A glycine sits at the heart of this site, on a strand with a cluster of acidic residues on one side and a partly hydrophobic helix on the other. It belongs to UPF0473 protein LAF_0524 from Limosilactobacillus fermentum, and the binder is an antibody Fv. All structures and binding effects here are computed, not measured.

Target: MSEQTPRDDGEIFTLVDEAGNEELYKEAMRFQSPETGKWYICLYPLDEENDEEVGIQAFAFEEPTSEEDELELLPIENDAEWEMVQEVLNTFIDDDGNFNA

Starting Fv: VH: EVQLVESGGGLVQPGGSLRLSCAASGFTFKRRLMNWVRQAPGKGLEWVGEIEDKANGYTTHYAESVKGRFTISRDDSKNSLYLQMNSLKTEDTAVYYCARGPSKGRIWIPGPGAKYPWGQGTTVTVSS VL: DIVMTQTPLSLSVTPGQPASISCKSSQSLQYNKKNTKLNWVLQKPGQSPQRLIYEASKRVSGVPDRFSGSGSGTDFTLKISRVEAEDVGVYYCMQDLSLWTFGQGTKLEIK

Predicted structure:
Amino acid sequence: MSEQTPRDDGEIFTLVDEAGNEELYKEAMRFQSPETGKWYICLYPLDEENDEEVGIQAFAFEEPTSEEDELELLPIENDAEWEMVQEVLNTFIDDDGNFNA
Amino acid sequence: EVQLVESGGGLVQPGGSLRLSCAASGFTFKRRLMNWVRQAPGKGLEWVGEIEDKANGYTTHYAESVKGRFTISRDDSKNSLYLQMNSLKTEDTAVYYCARGPSKGRIWIPGPGAKYPWGQGTTVTVSS
Amino acid sequence: DIVMTQTPLSLSVTPGQPASISCKSSQSLQYNKKNTKLNWVLQKPGQSPQRLIYEASKRVSGVPDRFSGSGSGTDFTLKISRVEAEDVGVYYCMQDLSLWTFGQGTKLEIK
Repeated sequence: MSEQTPRDDGEIFTLVDEAGNEELYKEAMRFQSPETGKWYICLYPLDEENDEEVGIQAFAFEEPTSEEDELELLPIENDAEWEMVQEVLNTFIDDDGNFNA
Repeated sequence: EVQLVESGGGLVQPGGSLRLSCAASGFTFKRRLMNWVRQAPGKGLEWVGEIEDKANGYTTHYAESVKGRFTISRDDSKNSLYLQMNSLKTEDTAVYYCARGPSKGRIWIPGPGAKYPWGQGTTVTVSS
Repeated sequence: DIVMTQTPLSLSVTPGQPASISCKSSQSLQYNKKNTKLNWVLQKPGQSPQRLIYEASKRVSGVPDRFSGSGSGTDFTLKISRVEAEDVGVYYCMQDLSLWTFGQGTKLEIK
């Protein structure tokens, strides 16, 4: 199992909203929970990349079995999981408030 | 640059109505929870209410002091926030500010240069 | 509602000296182990409020490092290591755990 590290090359994802509109999202980071072994990915809307702050939306996923497989993003519906993702993201915010992933 | 500009304040008699506007620019307004905050002359800051973004159903919440009299709405296509104030009382005399808040379901992370400005405020005077 | 209580309500400080403002909440502002929903807001004379500190201790970008926030649970402190003339104004603590609630404000003046 590889160690979790923040990605520096940010992958682009297409998400579909409730009305069927496609929106582009950029990867901020991904990580594996040491407690459960589950993988999580944190995304933000690409049209927010130049905003003074971005709103992270997080998903669970399973590692693809081949490099050609696409990530299947799964909703986080458990409040405890959501809180854990917030805690992980907070470890990358320094005392000046900057995100360093 | 993030900007919030309130307008629509003025002098109104008790029992009257007034509608305030807040024009937003420099950020993605449609995904933000928005707040109204007021400050009576010589007094501290008082939260008035909030409206959530579309993904959270545009749900509103109000301070008890204004519930039933004030209505918050938004128009995401115009990047605008509104406060409809009815049955105004002299206690509603204040400077009214709009301010951006974090929407539910997202973790908000500052980028370089984030300042979190409030608007300049618009003054409402309720007096006979 | 979560009640926020500030002390002192007024503070007069000689330039270059430290200042400290306390804020207490009626219930814990911990959302989880790492997330504390406590903010410090400054309103300079004639200006709109501006946020200085979020998450109890994190400075908003551009806020000088002489401002520091600390605390957890229900007890919080804003410190200014060396007060400057531009620091005058009214300081509010604000919780954003459940809607918004402000402390009464602390007026900082230069002696």

Binder residues carry HC (heavy chain) or LC (light chain), and unlabelled residues are the target's. Numbering is sequential along each chain. At the start, CDR-H3 pairs its backbone with V54 and I56, either side of that glycine, G55, while HC R31, HC R32 and HC R100 form salt bridges with the acidic cluster.

## Step 1: HC G111K

HC G111, in CDR-H3, makes a backbone hydrogen bond with E52. Lysine here is predicted to be helpful and joins the running best. It keeps that bond, rests against E52 and hydrogen-bonds to the backbones of E49 and D51. A long, positive side chain probably suits this acidic stretch.

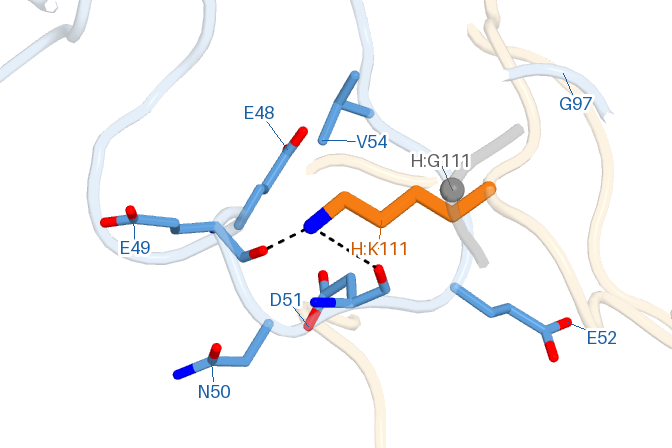
HC G111K, with the old residue gray, the new one orange and target residues, including E49, D51 and E52, blue. In every panel, a dashed line is a polar contact in that particular model; a bond that most other predictions lack is treated as absent in the text.

## Step 2: HC P112A

Next door, HC P112 only grazes D96 and N98. Alanine is expected to enhance affinity, and it is kept. It lies against D96 and makes a backbone hydrogen bond with it, perhaps because removing the proline ring frees an amide and relaxes the loop.

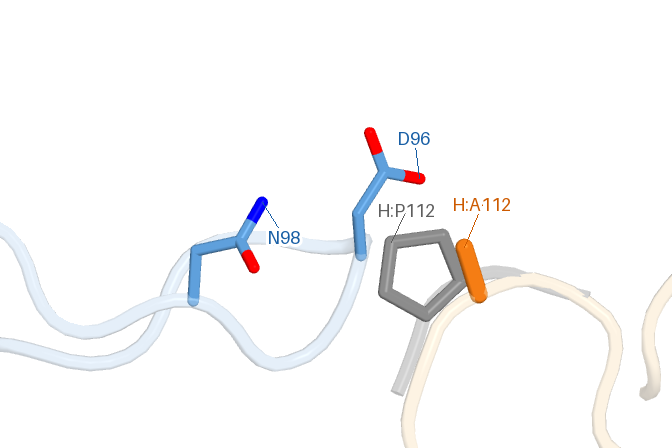
HC P112A beside D96 and N98.

## Step 3: HC A114V

HC A114 leans on E52. Valine is predicted to be harmless but no improvement, so alanine stays. The larger side chain still touches only E52.

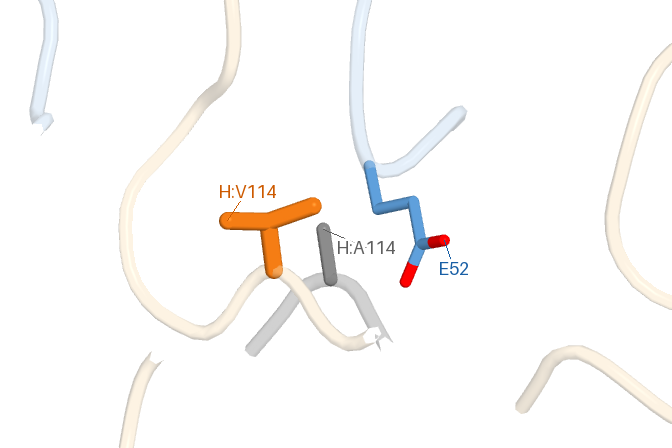
HC A114V next to E52.

## Step 4: HC P102K, HC R106W, HC I109V

HC P102 has no stable contact. HC R106 hydrogen-bonds to Y25, Q57 and the G55 backbone while lying over G55 and I56. HC I109 pairs with the V54 backbone and touches I93.

Together the mutations are expected to enhance affinity, and all three carry forward. HC K102 adds a salt bridge to E53, HC W106 covers Y25, P45, G55, I56 and Q57, and HC V109 keeps the pairing while contacting I56 and F99. Glycine's missing side chain plausibly leaves room for a flat ring, though this step cannot divide the credit.

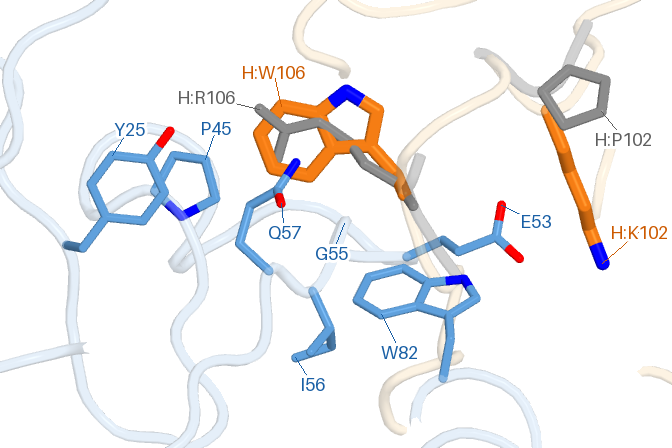
HC R106W and HC P102K with Y25, P45, E53, G55 and Q57.

## Step 5: HC W108Y

HC W108 lies along E53, V54 and G55. Tyrosine leaves predicted affinity about level and is not adopted. It covers the same residues, suggesting that either aromatic ring can serve.

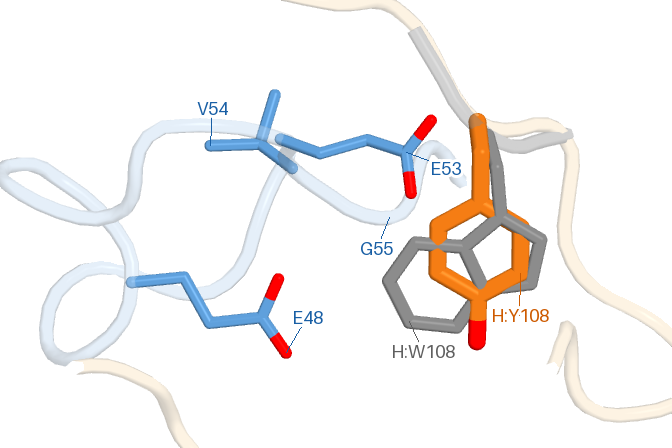
HC W108Y along E53, V54 and G55.

## Step 6: HC W106E, HC V109I, HC Y116F, LC N32S

HC W106 covers the G55 patch, HC V109 contacts I56 and F99, HC Y116 skims E52 and E53, and LC N32 touches E83. The set is predicted to be very harmful and is dropped.

HC E106 hardly reaches the strand, whereas HC I109 adds contact with L89, HC F116 meets E53 and LC S32 stays on E83. The glutamate is the likeliest cause, since it gives up broad packing and brings negative charge to an acidic surface.

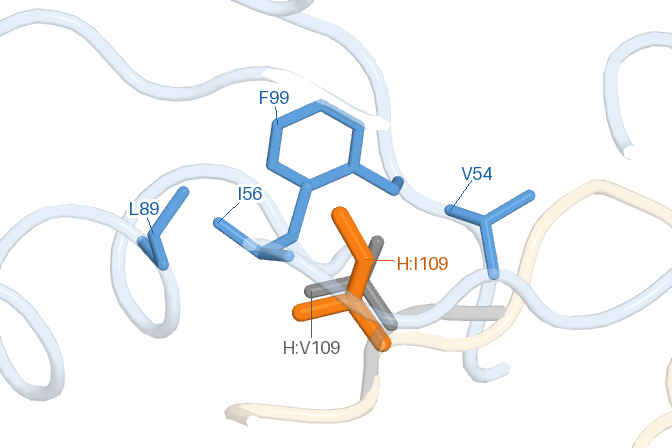
HC V109I among V54, I56, L89 and F99.

## Step 7: HC A114V

HC A114 still rests on E52, now in the loop inherited from step 4. Valine is again predicted to be harmless, and the running best stands. As before, it finds no additional partner.

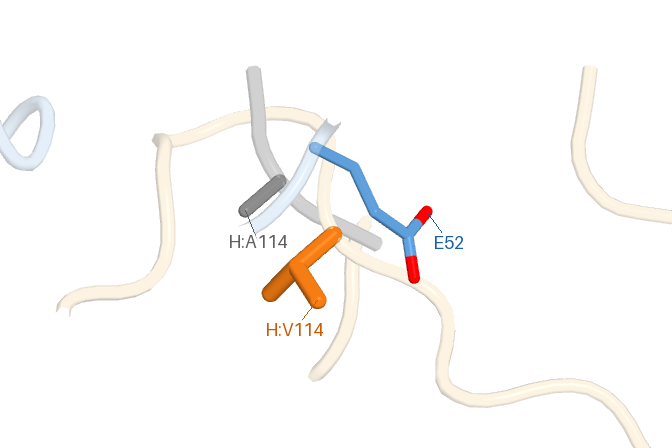
HC A114V against E52.

## Step 8: HC A112L

In the current model, HC A112 merely brushes N98. Leucine is expected to leave affinity much the same and is not kept. It touches N50 and makes a backbone hydrogen bond with E52, but these contacts bring no evident benefit.

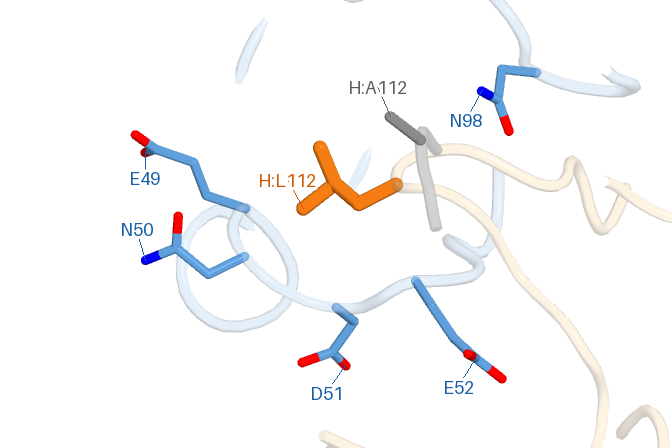
HC A112L near N50, E52 and N98.

## Step 9: HC K115R, LC Y31T, LC N32H

HC K115 bonds to E52 through its backbone, LC Y31 grazes Q86, and LC N32 touches E83. The combination is predicted to be harmless, without displacing the running best. HC R115 keeps the bond, LC T31 skims E83, and LC H32 spreads over E83, Q86 and E87. Losing the salt bridge from HC R31 to E23 may offset the extra helix contact.

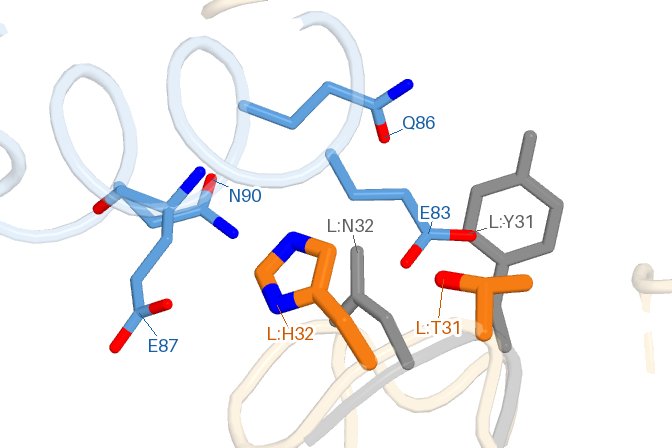
LC N32H and LC Y31T facing E83, Q86, E87 and N90.

## Step 10: HC T28Y

HC T28, in CDR-H1, sits against E48 and hydrogen-bonds to D51 through both backbone and side chain. Tyrosine is expected to reduce affinity, so threonine stays. The new residue contacts D47, E48 and D51 and bonds to the D47 backbone, but both D51 hydrogen bonds disappear, as does the salt bridge from HC R100 to E52. The added packing apparently cannot repay those losses.

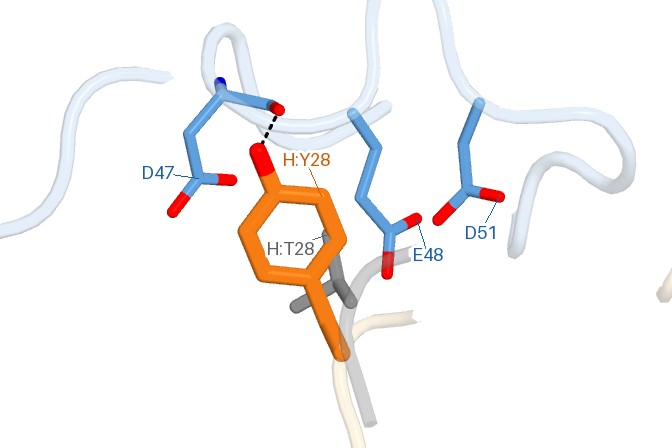
HC T28Y beside D47, E48 and D51.

## Step 11: HC V109I

HC V109 pairs with V54 and contacts I56 and F99. Restoring isoleucine alone is predicted to be harmless, and valine remains in the running best. The pairing survives while the side chain shifts to I93 and G97. This suggests that step 4 owed its gain mainly to one or both of its other mutations.

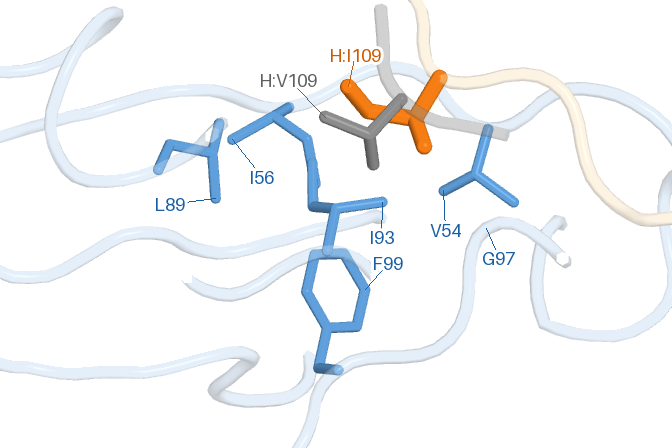
HC V109I with V54, I56, I93, G97 and F99.

## Step 12: HC D53S, HC A114V, LC N32S, LC L99P

HC D53 in CDR-H2 and LC L99 in CDR-L3 make no lasting target contact, while HC A114 touches E52 and LC N32 touches E83. The group is predicted to be helpful, and all four mutations are kept.

Their contacts are unchanged and do not explain the gain. Removing an aspartate might ease long-range repulsion from this acidic target, but that mutation is never tested alone.

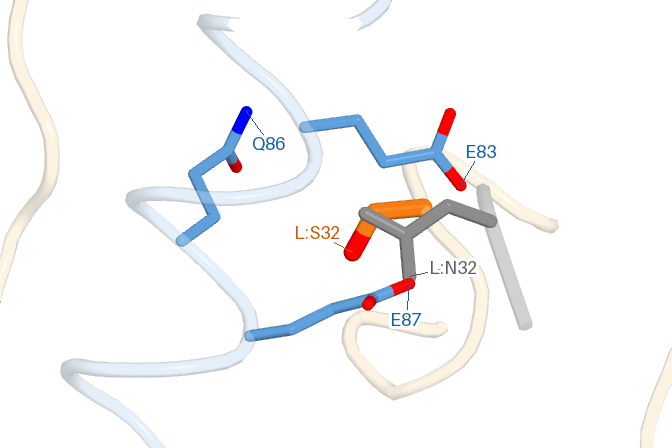
LC N32S near E83, Q86 and E87.

## Step 13: HC G105N, HC W106R, HC V109I, HC A112E

HC G105 and HC A112 bond through their backbones to Q57 and E52, respectively. HC W106 covers the G55 patch, and HC V109 contacts I56 and F99. These mutations are expected to reduce affinity and are discarded.

HC N105 loses the Q57 bond. HC R106 gains a salt bridge to E48 but leaves Y25 and P45, HC I109 contacts I93 and F99, and HC E112 lands against the like-charged D96. Lost aromatic packing and charge repulsion could both contribute.

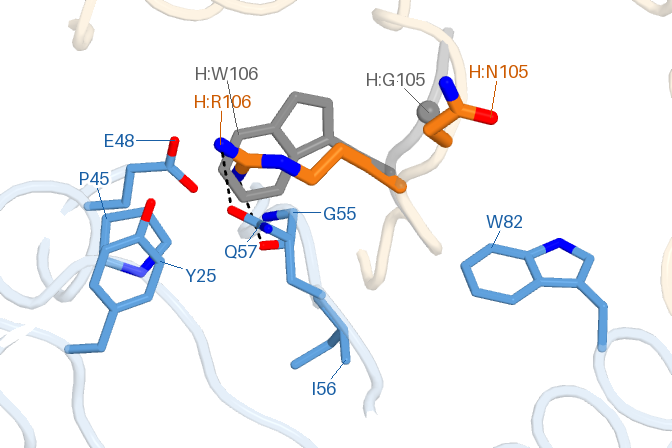
HC W106R and HC G105N with Y25, P45, E48, G55 and Q57.

## Step 14: HC T28H, HC V109L, HC G113N

HC T28 hydrogen-bonds to D51, HC V109 contacts I56 and F99, and the HC G113 backbone bonds to N98. Little change in affinity is expected, and the running best holds. HC L109 reaches I56, L89 and I93, and HC N113 moves onto E52. Unlike tyrosine, HC H28 retains a hydrogen bond to D51, which may be why it is tolerated here.

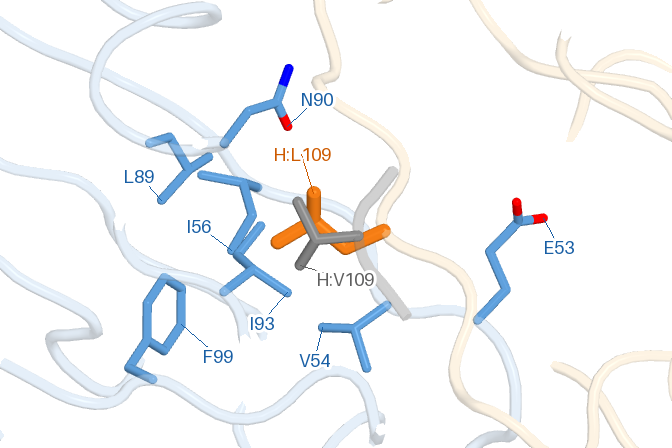
HC V109L among V54, I56, L89 and I93.

## Step 15: HC R100K, HC W106I, LC K33H

HC R100 forms salt bridges with E52 and E53, HC W106 spans the G55 patch, and LC K33 touches E87. The trio is predicted to be harmful and is not kept. HC K100 preserves both bridges, but HC I106 contacts only G55, LC H33 loses hold of the target, and HC T28 loses its D51 bonds. Reduced coverage of the patch is a plausible cause, though not an isolated one.

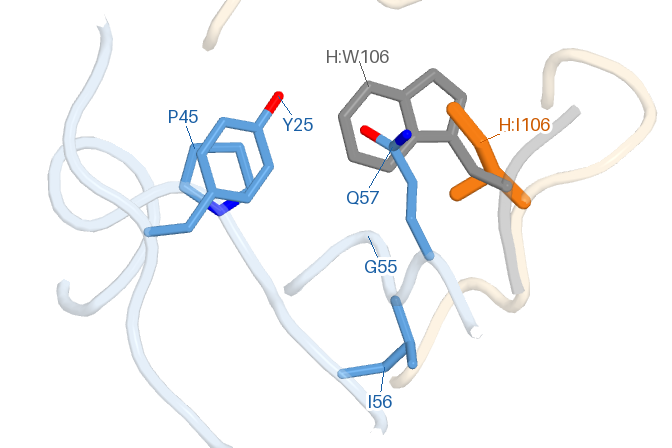
HC W106I over Y25, P45, G55, I56 and Q57.

## What the predictions favor

The overall best comes from step 12 and is predicted to be a large improvement on the start. It combines the mutations of steps 1, 2, 4 and 12.

Final Fv: VH: EVQLVESGGGLVQPGGSLRLSCAASGFTFKRRLMNWVRQAPGKGLEWVGEIESKANGYTTHYAESVKGRFTISRDDSKNSLYLQMNSLKTEDTAVYYCARGKSKGWIWVPKAGVKYPWGQGTTVTVSS VL: DIVMTQTPLSLSVTPGQPASISCKSSQSLQYSKKNTKLNWVLQKPGQSPQRLIYEASKRVSGVPDRFSGSGSGTDFTLKISRVEAEDVGVYYCMQDLSPWTFGQGTKLEIK

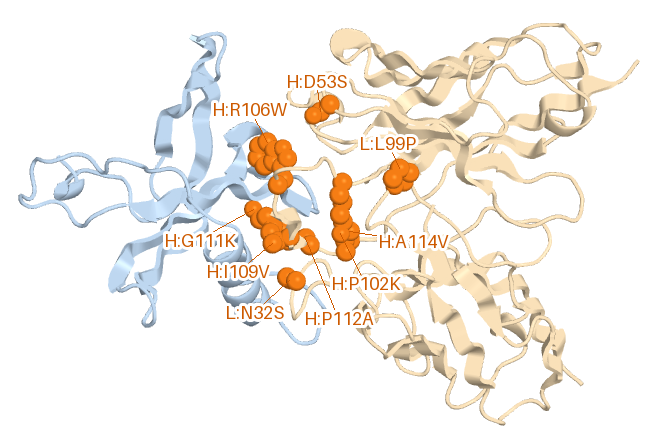
The final complex, with the target pale blue, the binder pale orange and side chains that differ from the start as orange spheres.

The predictions favor a CDR-H3 that pairs with the target strand, HC I107 to I56 and HC V109 to V54, and covers it with hydrophobic side chains. Tryptophan looks best at HC 106: every set replacing it fares worse, although each includes other mutations. HC 108 accepts tryptophan or tyrosine, and HC 109 accepts valine, isoleucine or, in combination, leucine. At HC 112, alanine is preferred to proline, and leucine does about as well as alanine.

Around the acidic cluster, the models favor positive side chains. Lysine at HC 111 has the most direct support, and HC 30, 31, 32, 100 and 102 supply salt bridges. HC 28 seems to need a polar side chain that hydrogen-bonds to D51. The predictions argue against tyrosine there, against uncovering the surface around G55, and probably against acidic side chains at HC 106 or HC 112.